Swaps in an antibody Fv against a RES domain-containing protein

The target, a RES domain-containing protein or one domain of it: MKPGIVDRVLYSYRIGDPAGKHPIYDDEGARLFPGRWNTPRSPMLYTSEHYATALIEKLAHFNGVLPGNQHYIRLTIPPGVSYEEFPQTSHPGWDGIDDSISKTFGATWCLECRSCILIVPSIPGGRIERNFLINLRHPDAGKITHDMASPVPWDLRLFQI

The starting Fv, with heavy and light chains each numbered sequentially: VH: QVQLVQSGAEVKKPGSSVKVSCKASGGTFSNSSISWVRQAPGQGLEWMGGIIPDADATNYAQKFQGRVTITADESTSTAYMELSSLRSEDTAVYYCARQVKLGLYSVIDVWGKGTTVTVSS VL: QSVLTQPPSVSAAPGQKVTISCSGSSSNIGLGSVSWYQQLPGTAPKLLIYDNSRRNSGIPDRFSGSKSGTSATLGITGLQTGDEADYYCGTNDFSLRRWAVFGGGTKLTVL

Backbone model:
Amino acid sequence: MKPGIVDRVLYSYRIGDPAGKHPIYDDEGARLFPGRWNTPRSPMLYTSEHYATALIEKLAHFNGVLPGNQHYIRLTIPPGVSYEEFPQTSHPGWDGIDDSISKTFGATWCLECRSCILIVPSIPGGRIERNFLINLRHPDAGKITHDMASPVPWDLRLFQI
Amino acid sequence: QVQLVQSGAEVKKPGSSVKVSCKASGGTFSNSSISWVRQAPGQGLEWMGGIIPDADATNYAQKFQGRVTITADESTSTAYMELSSLRSEDTAVYYCARQVKLGLYSVIDVWGKGTTVTVSS
Amino acid sequence: QSVLTQPPSVSAAPGQKVTISCSGSSSNIGLGSVSWYQQLPGTAPKLLIYDNSRRNSGIPDRFSGSKSGTSATLGITGLQTGDEADYYCGTNDFSLRRWAVFGGGTKLTVL
Repeated sequence: MKPGIVDRVLYSYRIGDPAGKHPIYDDEGARLFPGRWNTPRSPMLYTSEHYATALIEKLAHFNGVLPGNQHYIRLTIPPGVSYEEFPQTSHPGWDGIDDSISKTFGATWCLECRSCILIVPSIPGGRIERNFLINLRHPDAGKITHDMASPVPWDLRLFQI
Repeated sequence: QVQLVQSGAEVKKPGSSVKVSCKASGGTFSNSSISWVRQAPGQGLEWMGGIIPDADATNYAQKFQGRVTITADESTSTAYMELSSLRSEDTAVYYCARQVKLGLYSVIDVWGKGTTVTVSS
Repeated sequence: QSVLTQPPSVSAAPGQKVTISCSGSSSNIGLGSVSWYQQLPGTAPKLLIYDNSRRNSGIPDRFSGSKSGTSATLGITGLQTGDEADYYCGTNDFSLRRWAVFGGGTKLTVL
């Protein structure tokens, strides 16, 4: 993998409960409950490039249950942060119910600490939208800042279909 | 490979409660939900409800609302289903099932072997 | 009462092909991702097909699935006596807010 370097300000978004066990800007939830891209030994921060993508990722997680007390934060990713993009065409089957391909790739990326951000496709976003996975242990993570949490303004029509 | 290990068969009297356990072996409940599905003798599959363990969020089929309680203990990778006010028609095999996310959908990929609950007077 | 409709039984000789239909609505099959399960006698169900047409790991390619509108079909070619089982379709129901709804099951007999 050849890391790129962010050359302009980027933003990403994460949704969570600020009254939960862990802050929204925290990788402990992914350590305790690994996602598609990590193992307990490779914690990371799951964020989405766009707010609507973060919203649909959260809806997919709740599986039709109306989530309580959800808030979002916006991350600011300055120029100079290293990144790489998951090469999905060379990893067929990564998006199936067997997550071993994506999990191995993400864990290896995280443990090798070769870049700060791994850009991956969003499955609930149709593999068109992107998520930004952040290795908070990478030196470049110190350059990233985030806003205070703001409430998610749910549209109830999202829960009627 | 994840396996779901369920507690043993139970014989219960009408009006009592039963609590069935389901432990993930060879893995955890991470990034998944656990559903409970029952099958009466000679009948089909009936979804009762489920839990998203990392969000402690439950969803119950309307038929069982008020009688079923589903819980999970993330530290032991164990889910529980308790069904109260048992009747003879609750005699069935009770399956726990892991549902994994696939975008906006969920898919049952692993089933427990089932727990037979017999309700007789 | 099952949310999805399946024929109660189908039969065919070894080596032949059979299809099993599953009929639902816009709130389940129409919007959802259809799965198929095999339940051999005395055992728990096993996932055969997910996401309408994707085979689960270890499932031979003589099992196939498809979806059109609010209906889905499981195809089994090269029937073997070991295929004798009950077959269930399942999916999410977004109107009932159920994480799984099932067909009534189809008993396959291999003659």

All structures and outcomes here were computed rather than measured, with binding judged from the predicted interfaces.

The first mutant had aspartate in place of heavy Ser33, methionine in place of light Arg54 and glutamine in place of light Asn92, and it was predicted to boost binding. Heavy Asp33 hydrogen-bonded to target Asn63, which the serine had not done, and heavy Lys101 also bonded to Asn63. Light Arg54 had formed a salt bridge with target Asp95 while sitting near the like-charged Arg127. Methionine gave up both, so relief from repulsion may have offset the lost bridge. Light position 92 made no steady contact before or after. No swap could be credited alone, and all three passed into the running best.

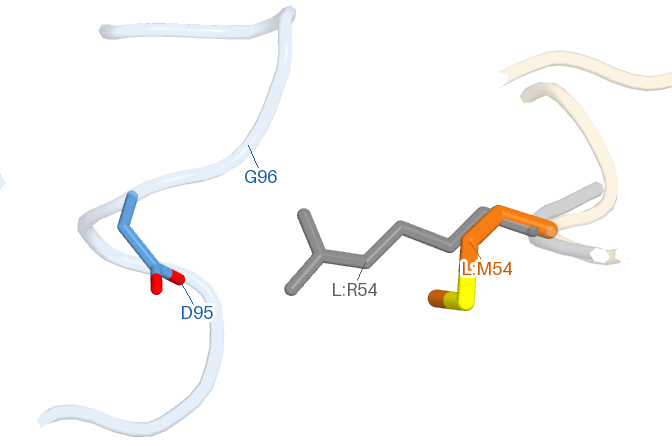
Methionine in place of light Arg54 near target Asp95 and Gly96, with the old side chain gray, the new one orange and target residues blue. These views use one predicted model apiece and draw its polar contacts as dashes; some don't hold up in repeat predictions, and the text doesn't count them.

Leucine in place of heavy Phe29, serine in place of heavy Asp54 and phenylalanine in place of heavy Lys101 were together predicted to impair binding severely. The mutant could not be placed on the target with confidence. Phe29 had made no steady contact, but Asp54 had lain against target Phe33 and hydrogen-bonded to His61, while Lys101 had bonded to the His61 backbone and to Asn63. Losing those polar partners was a plausible cause, and the swaps were dropped.

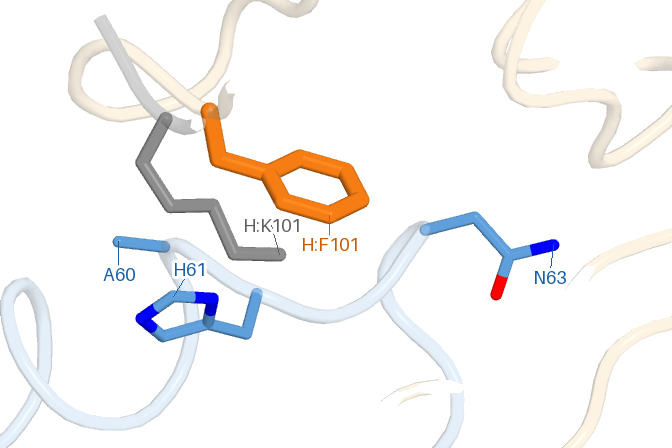
Phenylalanine in place of heavy Lys101, with target Ala60, His61 and Asn63.

With tryptophan in place of heavy Ala57, in CDR-H2, predicted binding was essentially unchanged. Alanine already touched target Phe62, and the indole extended that contact to Val65 and Pro67. There was evidently room for a large ring, but the extra packing brought no clear gain, so alanine stayed.

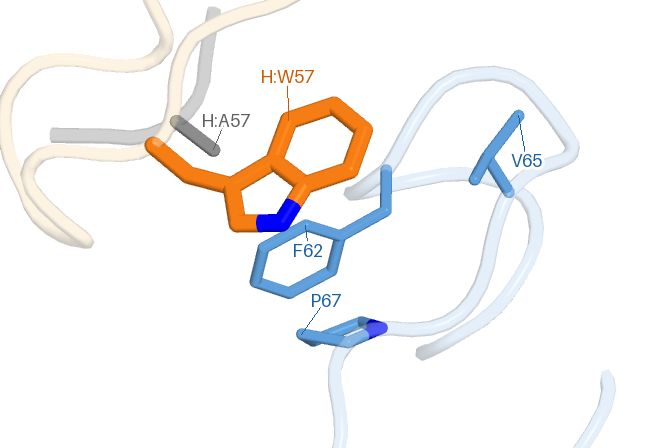
Tryptophan in place of heavy Ala57, with target Phe62, Val65 and Pro67.

Aspartate in place of heavy Leu104, in CDR-H3, was expected to hurt. Leucine had rested on target Pro124, which the aspartate only grazed. A short, charged side chain was probably a poor match for that nonpolar ring, and new contacts from heavy Val107 and Asp109 to target Ile97 did not compensate. Leucine was retained.

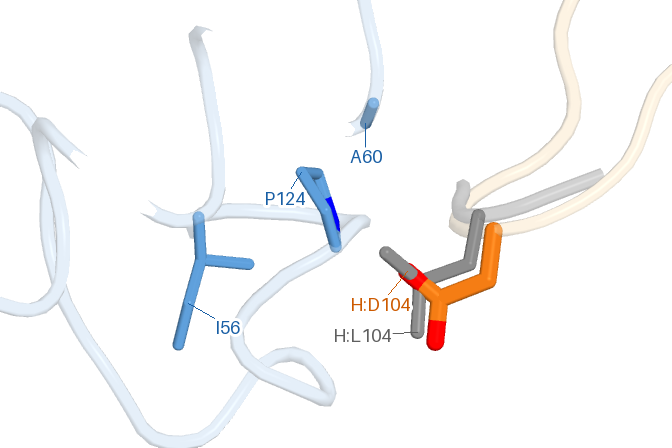
Aspartate in place of heavy Leu104, with target Ile56, Ala60 and Pro124.

A mutant with glycine in place of heavy Ser30 outperformed the running best in silico. The serine had only brushed target Pro34, and glycine lay just as lightly against Phe33 and Pro34. The clearer change was next door, where heavy Asn31 gained a backbone-to-backbone hydrogen bond with Pro34. Glycine may have let CDR-H1 settle against this target loop, although the same bond had appeared with heavy Trp57 without a net benefit. The glycine was carried forward.

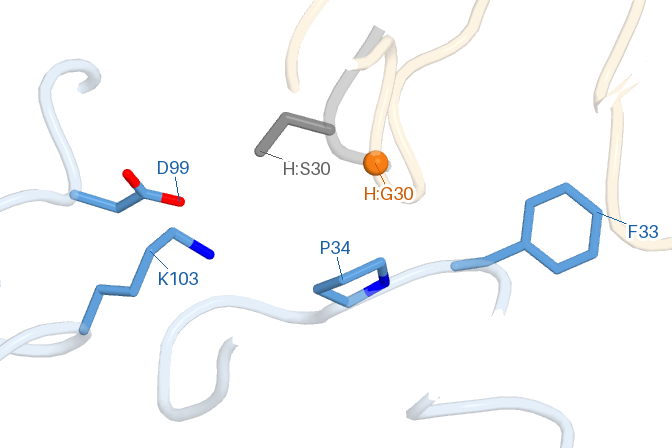
Glycine in place of heavy Ser30, with target Phe33, Pro34, Asp99 and Lys103.

Glutamate in place of heavy Asp54 was predicted to destabilize the complex. Like aspartate, it lay against target Phe33 and hydrogen-bonded to His61, but nearby heavy Ile52 lost its contact with His61. The extra methylene may have pushed CDR-H2 out of its close fit, suggesting that length mattered here even with the charge preserved. Aspartate stayed.

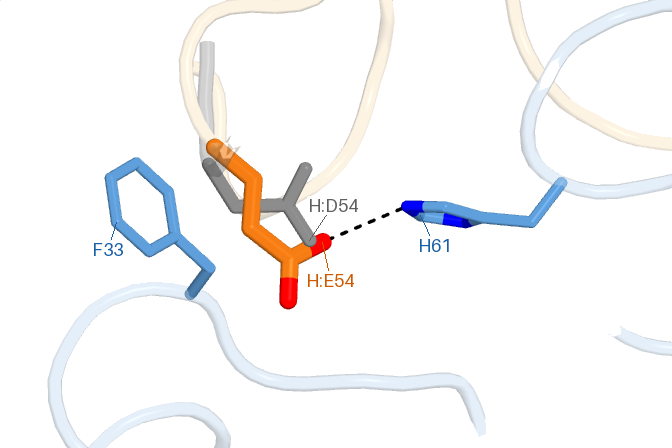
Glutamate in place of heavy Asp54, with target Phe33 and His61.

The next mutant combined isoleucine in place of heavy Asp54, tyrosine in place of light Leu31 and glycine in place of light Tyr50, and it underperformed badly in silico. Isoleucine touched target Phe33 and His61 but could not supply the hydrogen bond. Glycine removed the ring that had covered target Ile97, and heavy Val100 and Leu102 came away from Ile97 and Gly96 respectively, although light Leu47 and Met54 picked up contacts there. Light position 31 had no steady contact either way. The missing bond, the missing ring or both could have been responsible, and none of the swaps was kept.

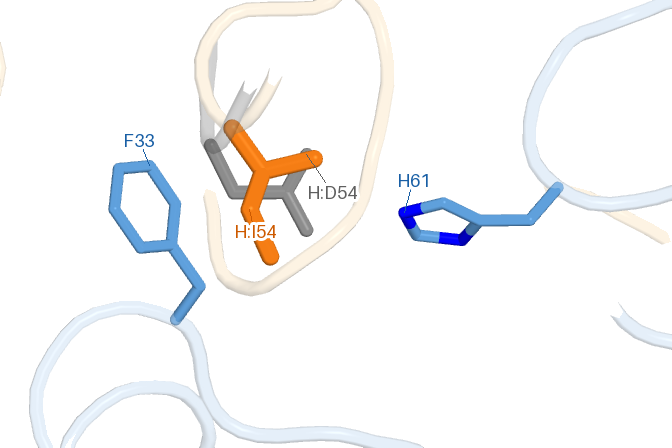
Isoleucine in place of heavy Asp54, with target Phe33 and His61.

Glycine in place of light Ala100, in CDR-L3, made no appreciable difference to predicted binding. Neither residue had steady contact with the target, so the methyl group apparently mattered little. The running best kept its alanine.

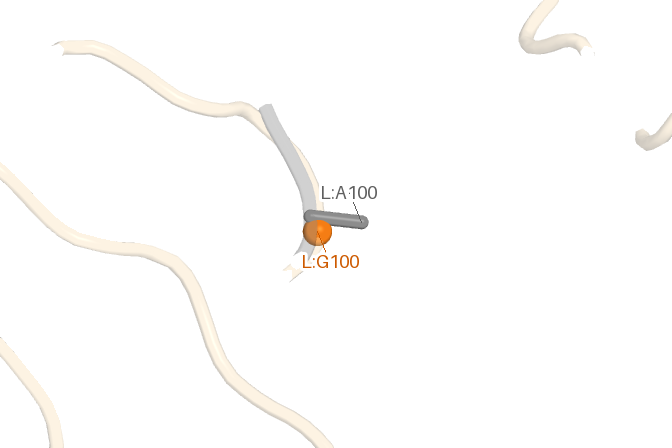
Glycine in place of light Ala100, with no target residue near enough to be drawn.

Phenylalanine in place of heavy Asn31, arginine in place of heavy Ala55 and lysine in place of heavy Asp109 were predicted to diminish binding. Arg55 kept alanine's contact with target Phe62 and added a salt bridge to Asp17. Lys109 lay against target Ile97 and bonded to its backbone, where aspartate had hardly reached. However, heavy Phe31 only skimmed target Phe33, and the backbone bond to Pro34 was gone, as were the heavy Asp33 bond to Asn63 and the heavy Ile52 contact with His61. The new polar contacts seemed not to repay the disturbance to CDR-H1 and CDR-H2, and the mutant was set aside.

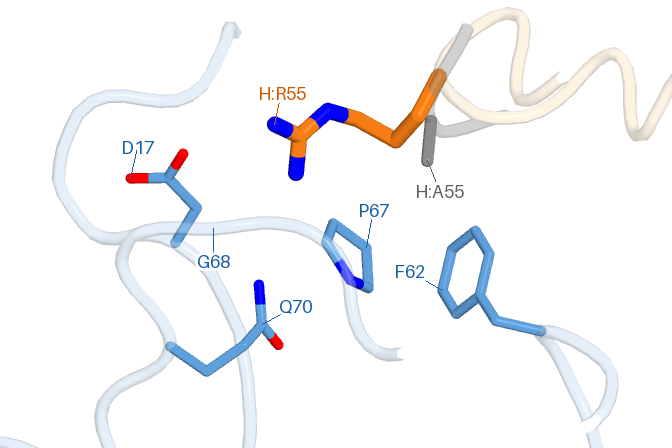
Arginine in place of heavy Ala55, with target Asp17, Phe62, Pro67, Gly68 and Gln70.

A mutant carrying serine in place of heavy Asn31 and tyrosine in place of heavy Leu104 underperformed in silico. Serine still hydrogen-bonded to the backbone of target Pro34, though the link was no longer between backbones. Tyrosine left Pro124 and lay on target Leu59 and Ala60 instead. The ring may have fitted leucine's site poorly, but the two swaps could not be separated, and neither was retained.

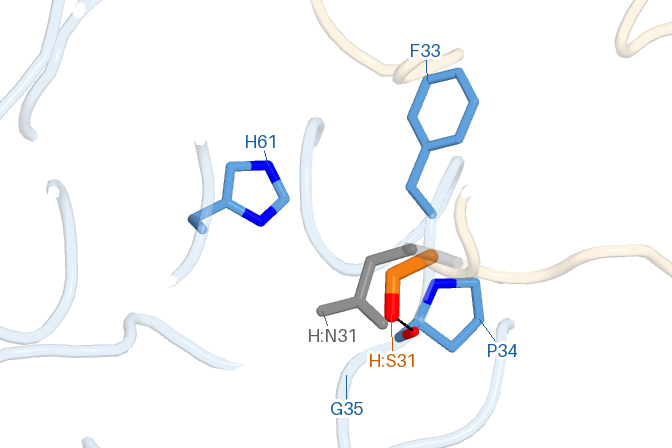
Serine in place of heavy Asn31, with target Phe33, Pro34, Gly35 and His61.

Serine in place of heavy Asp33, restoring the original residue, together with tryptophan in place of light Tyr50, was predicted to stabilize the complex. Tyrosine at this framework position had covered target Ile97, and the broader indole covered Gly96 as well. Glycine leaves the backbone exposed, which can suit a flat ring. Serine gave up the aspartate's bond to target Asn63, but heavy Ser106 now bonded there, while heavy Asn59 met target Val65 and heavy Val107 met Ile97. Wider nonpolar packing was a likely contributor, though neither swap was tested alone. Both entered the running best.

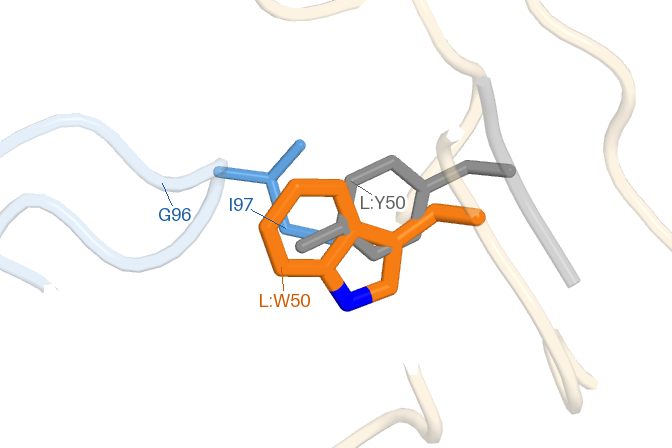
Tryptophan in place of light Tyr50, with target Gly96 and Ile97.

Leucine in place of heavy Ile52, tryptophan in place of heavy Gly103 and isoleucine in place of light Phe94 were expected to hurt considerably. Leu52 kept the contacts with target His61 and Phe62, and Ile94 sat more firmly on target Ile161 than phenylalanine had. Trp103 pressed on target Ile123 and Pro124, which glycine had only brushed, but heavy Leu104 lost Ile56 and Pro124, and heavy Ser106 lost Asn63. The indole appeared to have displaced its neighbor in CDR-H3. The running best stood.

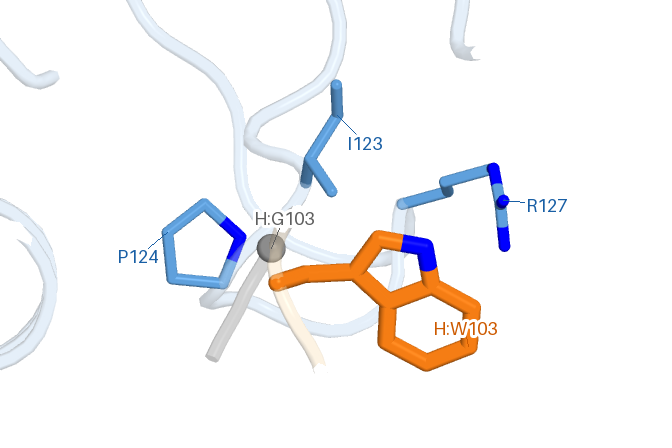
Tryptophan in place of heavy Gly103, with target Ile123, Pro124 and Arg127.

Another mutant had glutamine in place of heavy Ile52, tyrosine in place of heavy Asp54 and arginine in place of heavy Leu102, and it was predicted to diminish binding sharply. No reliable binding mode emerged, so the new contacts were unknown. Ile52 had rested on target His61 and Phe62, and Leu102 on Gly96. Making both polar, while replacing the small acid that bonded to His61 with a bulky ring, may have spoiled two patches at once. All three swaps were discarded.

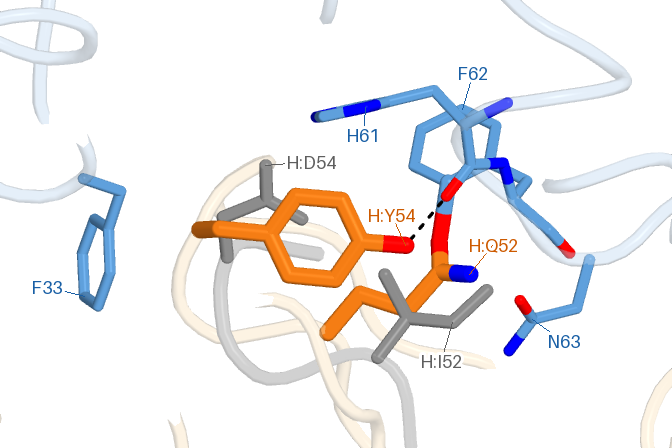
Tyrosine in place of heavy Asp54 and glutamine in place of heavy Ile52, with target Phe33, His61, Phe62 and Asn63.

With leucine in place of heavy Asn31, lysine in place of light Trp50 and leucine in place of light Arg97, the complex was predicted to be greatly destabilized. Again the Fv's placement was uncertain. The old residues had provided the backbone bond to target Pro34, the ring over Gly96 and Ile97, and a hydrogen bond to the backbone of Phe159. Lysine seemed a poor substitute for the indole, but the blame could not be apportioned, and nothing was carried forward.

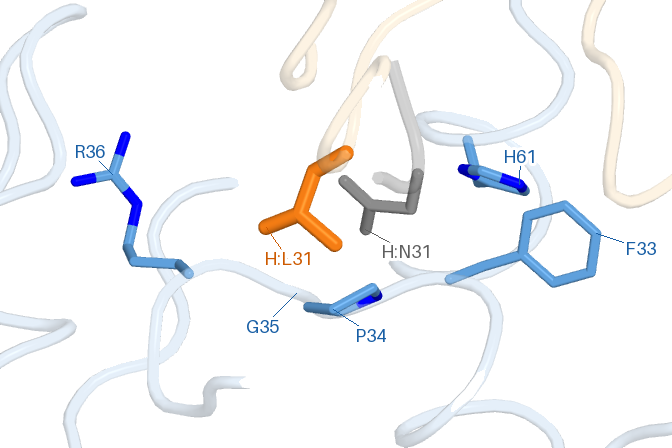
Leucine in place of heavy Asn31, laid onto the earlier design's pose, with target Phe33, Pro34, Gly35, Arg36 and His61.

Threonine in place of heavy Pro53 and aspartate in place of heavy Gly103 were predicted to impair binding markedly. Threonine, like proline, stayed at the fringe of target Phe33, and it also grazed Lys21. Asp103 went beyond glycine's faint contacts, touching target Ile123 and forming a salt bridge with Arg127, while heavy Asp56 paired with Lys21. Yet heavy Leu104 again left Ile56 and Pro124, shifting to Ala60, and heavy Val107 left Ile97. The salt bridges apparently could not make up for the lost packing, and the mutant was dropped.

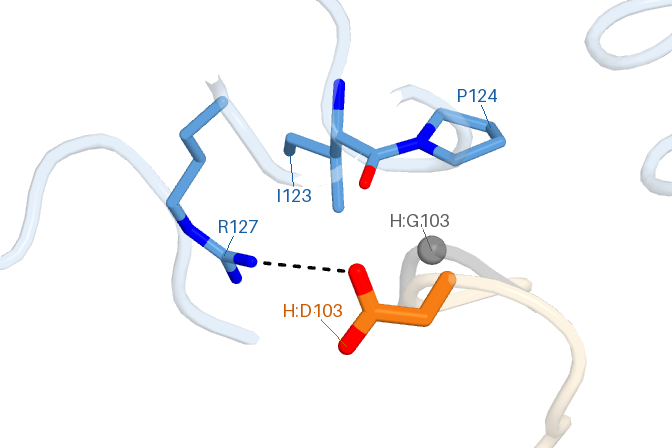
Aspartate in place of heavy Gly103, with target Ile123, Pro124 and Arg127.

Leucine in place of heavy Gly103, on its own, underperformed by a wide margin in silico. The new leucine took up target Pro124, and heavy Leu104 once more lost both Pro124 and Ile56. Aromatic, acidic and aliphatic side chains at 103 had now all accompanied the same loss, and this mutant showed that one swap was enough. Glycine probably gave CDR-H3 the room or backbone shape needed to seat Leu104, and it stayed.

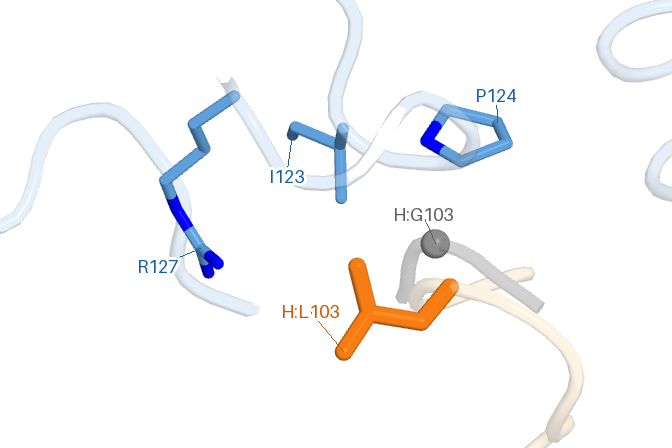
Leucine in place of heavy Gly103, with target Ile123, Pro124 and Arg127.

Tyrosine in place of heavy Lys101, paired with lysine in place of heavy Leu104, was expected to hurt a great deal. Tyr101 lay on target Asn63 rather than His61, and Lys104 held no steady contact where leucine had met Ile56 and Pro124. Heavy Val100 and Val107 also lost target Ile97, and heavy Ser106 lost Asn63. Much of CDR-H3 seemed to have loosened, though either swap could have caused it. Neither was kept.

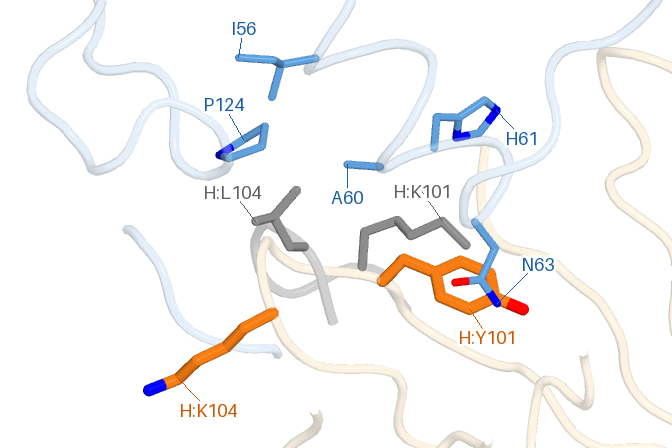
Tyrosine in place of heavy Lys101 and lysine in place of heavy Leu104, with target Ile56, Ala60, His61, Asn63 and Pro124.

The best design overall carried glycine in place of heavy Ser30, tryptophan in place of light Tyr50, methionine in place of light Arg54 and glutamine in place of light Asn92. It far outperformed the starting Fv in silico, and its interface was predicted with confidence.

Its sequence: VH: QVQLVQSGAEVKKPGSSVKVSCKASGGTFGNSSISWVRQAPGQGLEWMGGIIPDADATNYAQKFQGRVTITADESTSTAYMELSSLRSEDTAVYYCARQVKLGLYSVIDVWGKGTTVTVSS VL: QSVLTQPPSVSAAPGQKVTISCSGSSSNIGLGSVSWYQQLPGTAPKLLIWDNSMRNSGIPDRFSGSKSGTSATLGITGLQTGDEADYYCGTQDFSLRRWAVFGGGTKLTVL

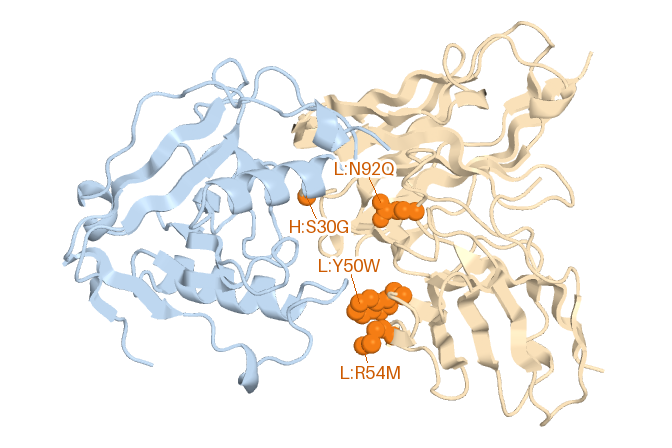
The whole final complex, with the target pale blue, the binder pale orange and the side chains that differ from the start as orange spheres.

Against this target, the predictions favored a close fit around His61, Phe62 and Asn63. His61 was met by a short acid at heavy 54, by heavy Lys101 and by heavy Ile52, which also shared Phe62 with heavy Ala55 and Ala57. Asn63 took hydrogen bonds from heavy Ser106 and light Gln92 and Trp99. The target's Phe33 and Pro34 loop suited glycine at heavy 30 beside the backbone bond from heavy Asn31. At the edges, heavy Glu74 paired with target Lys21, and light Arg97 bonded to the Phe159 backbone.

The predictions also favored nonpolar cover on two target patches. Gly96 and Ile97 suited a broad aromatic ring at light 50, supported by heavy Val100, Leu102 and Val107, and Ile56 and Pro124 suited leucine at heavy 104, preceded by glycine. They argued against any side chain at heavy 103, a charge at heavy 104 and even a slightly longer acid at heavy 54. On the weaker evidence of combined swaps, they also disfavored losing the ring at light 50, placing one at heavy 101 or replacing heavy Asn31. Added bulk and new salt bridges were not predicted to help when they came at the expense of this existing fit.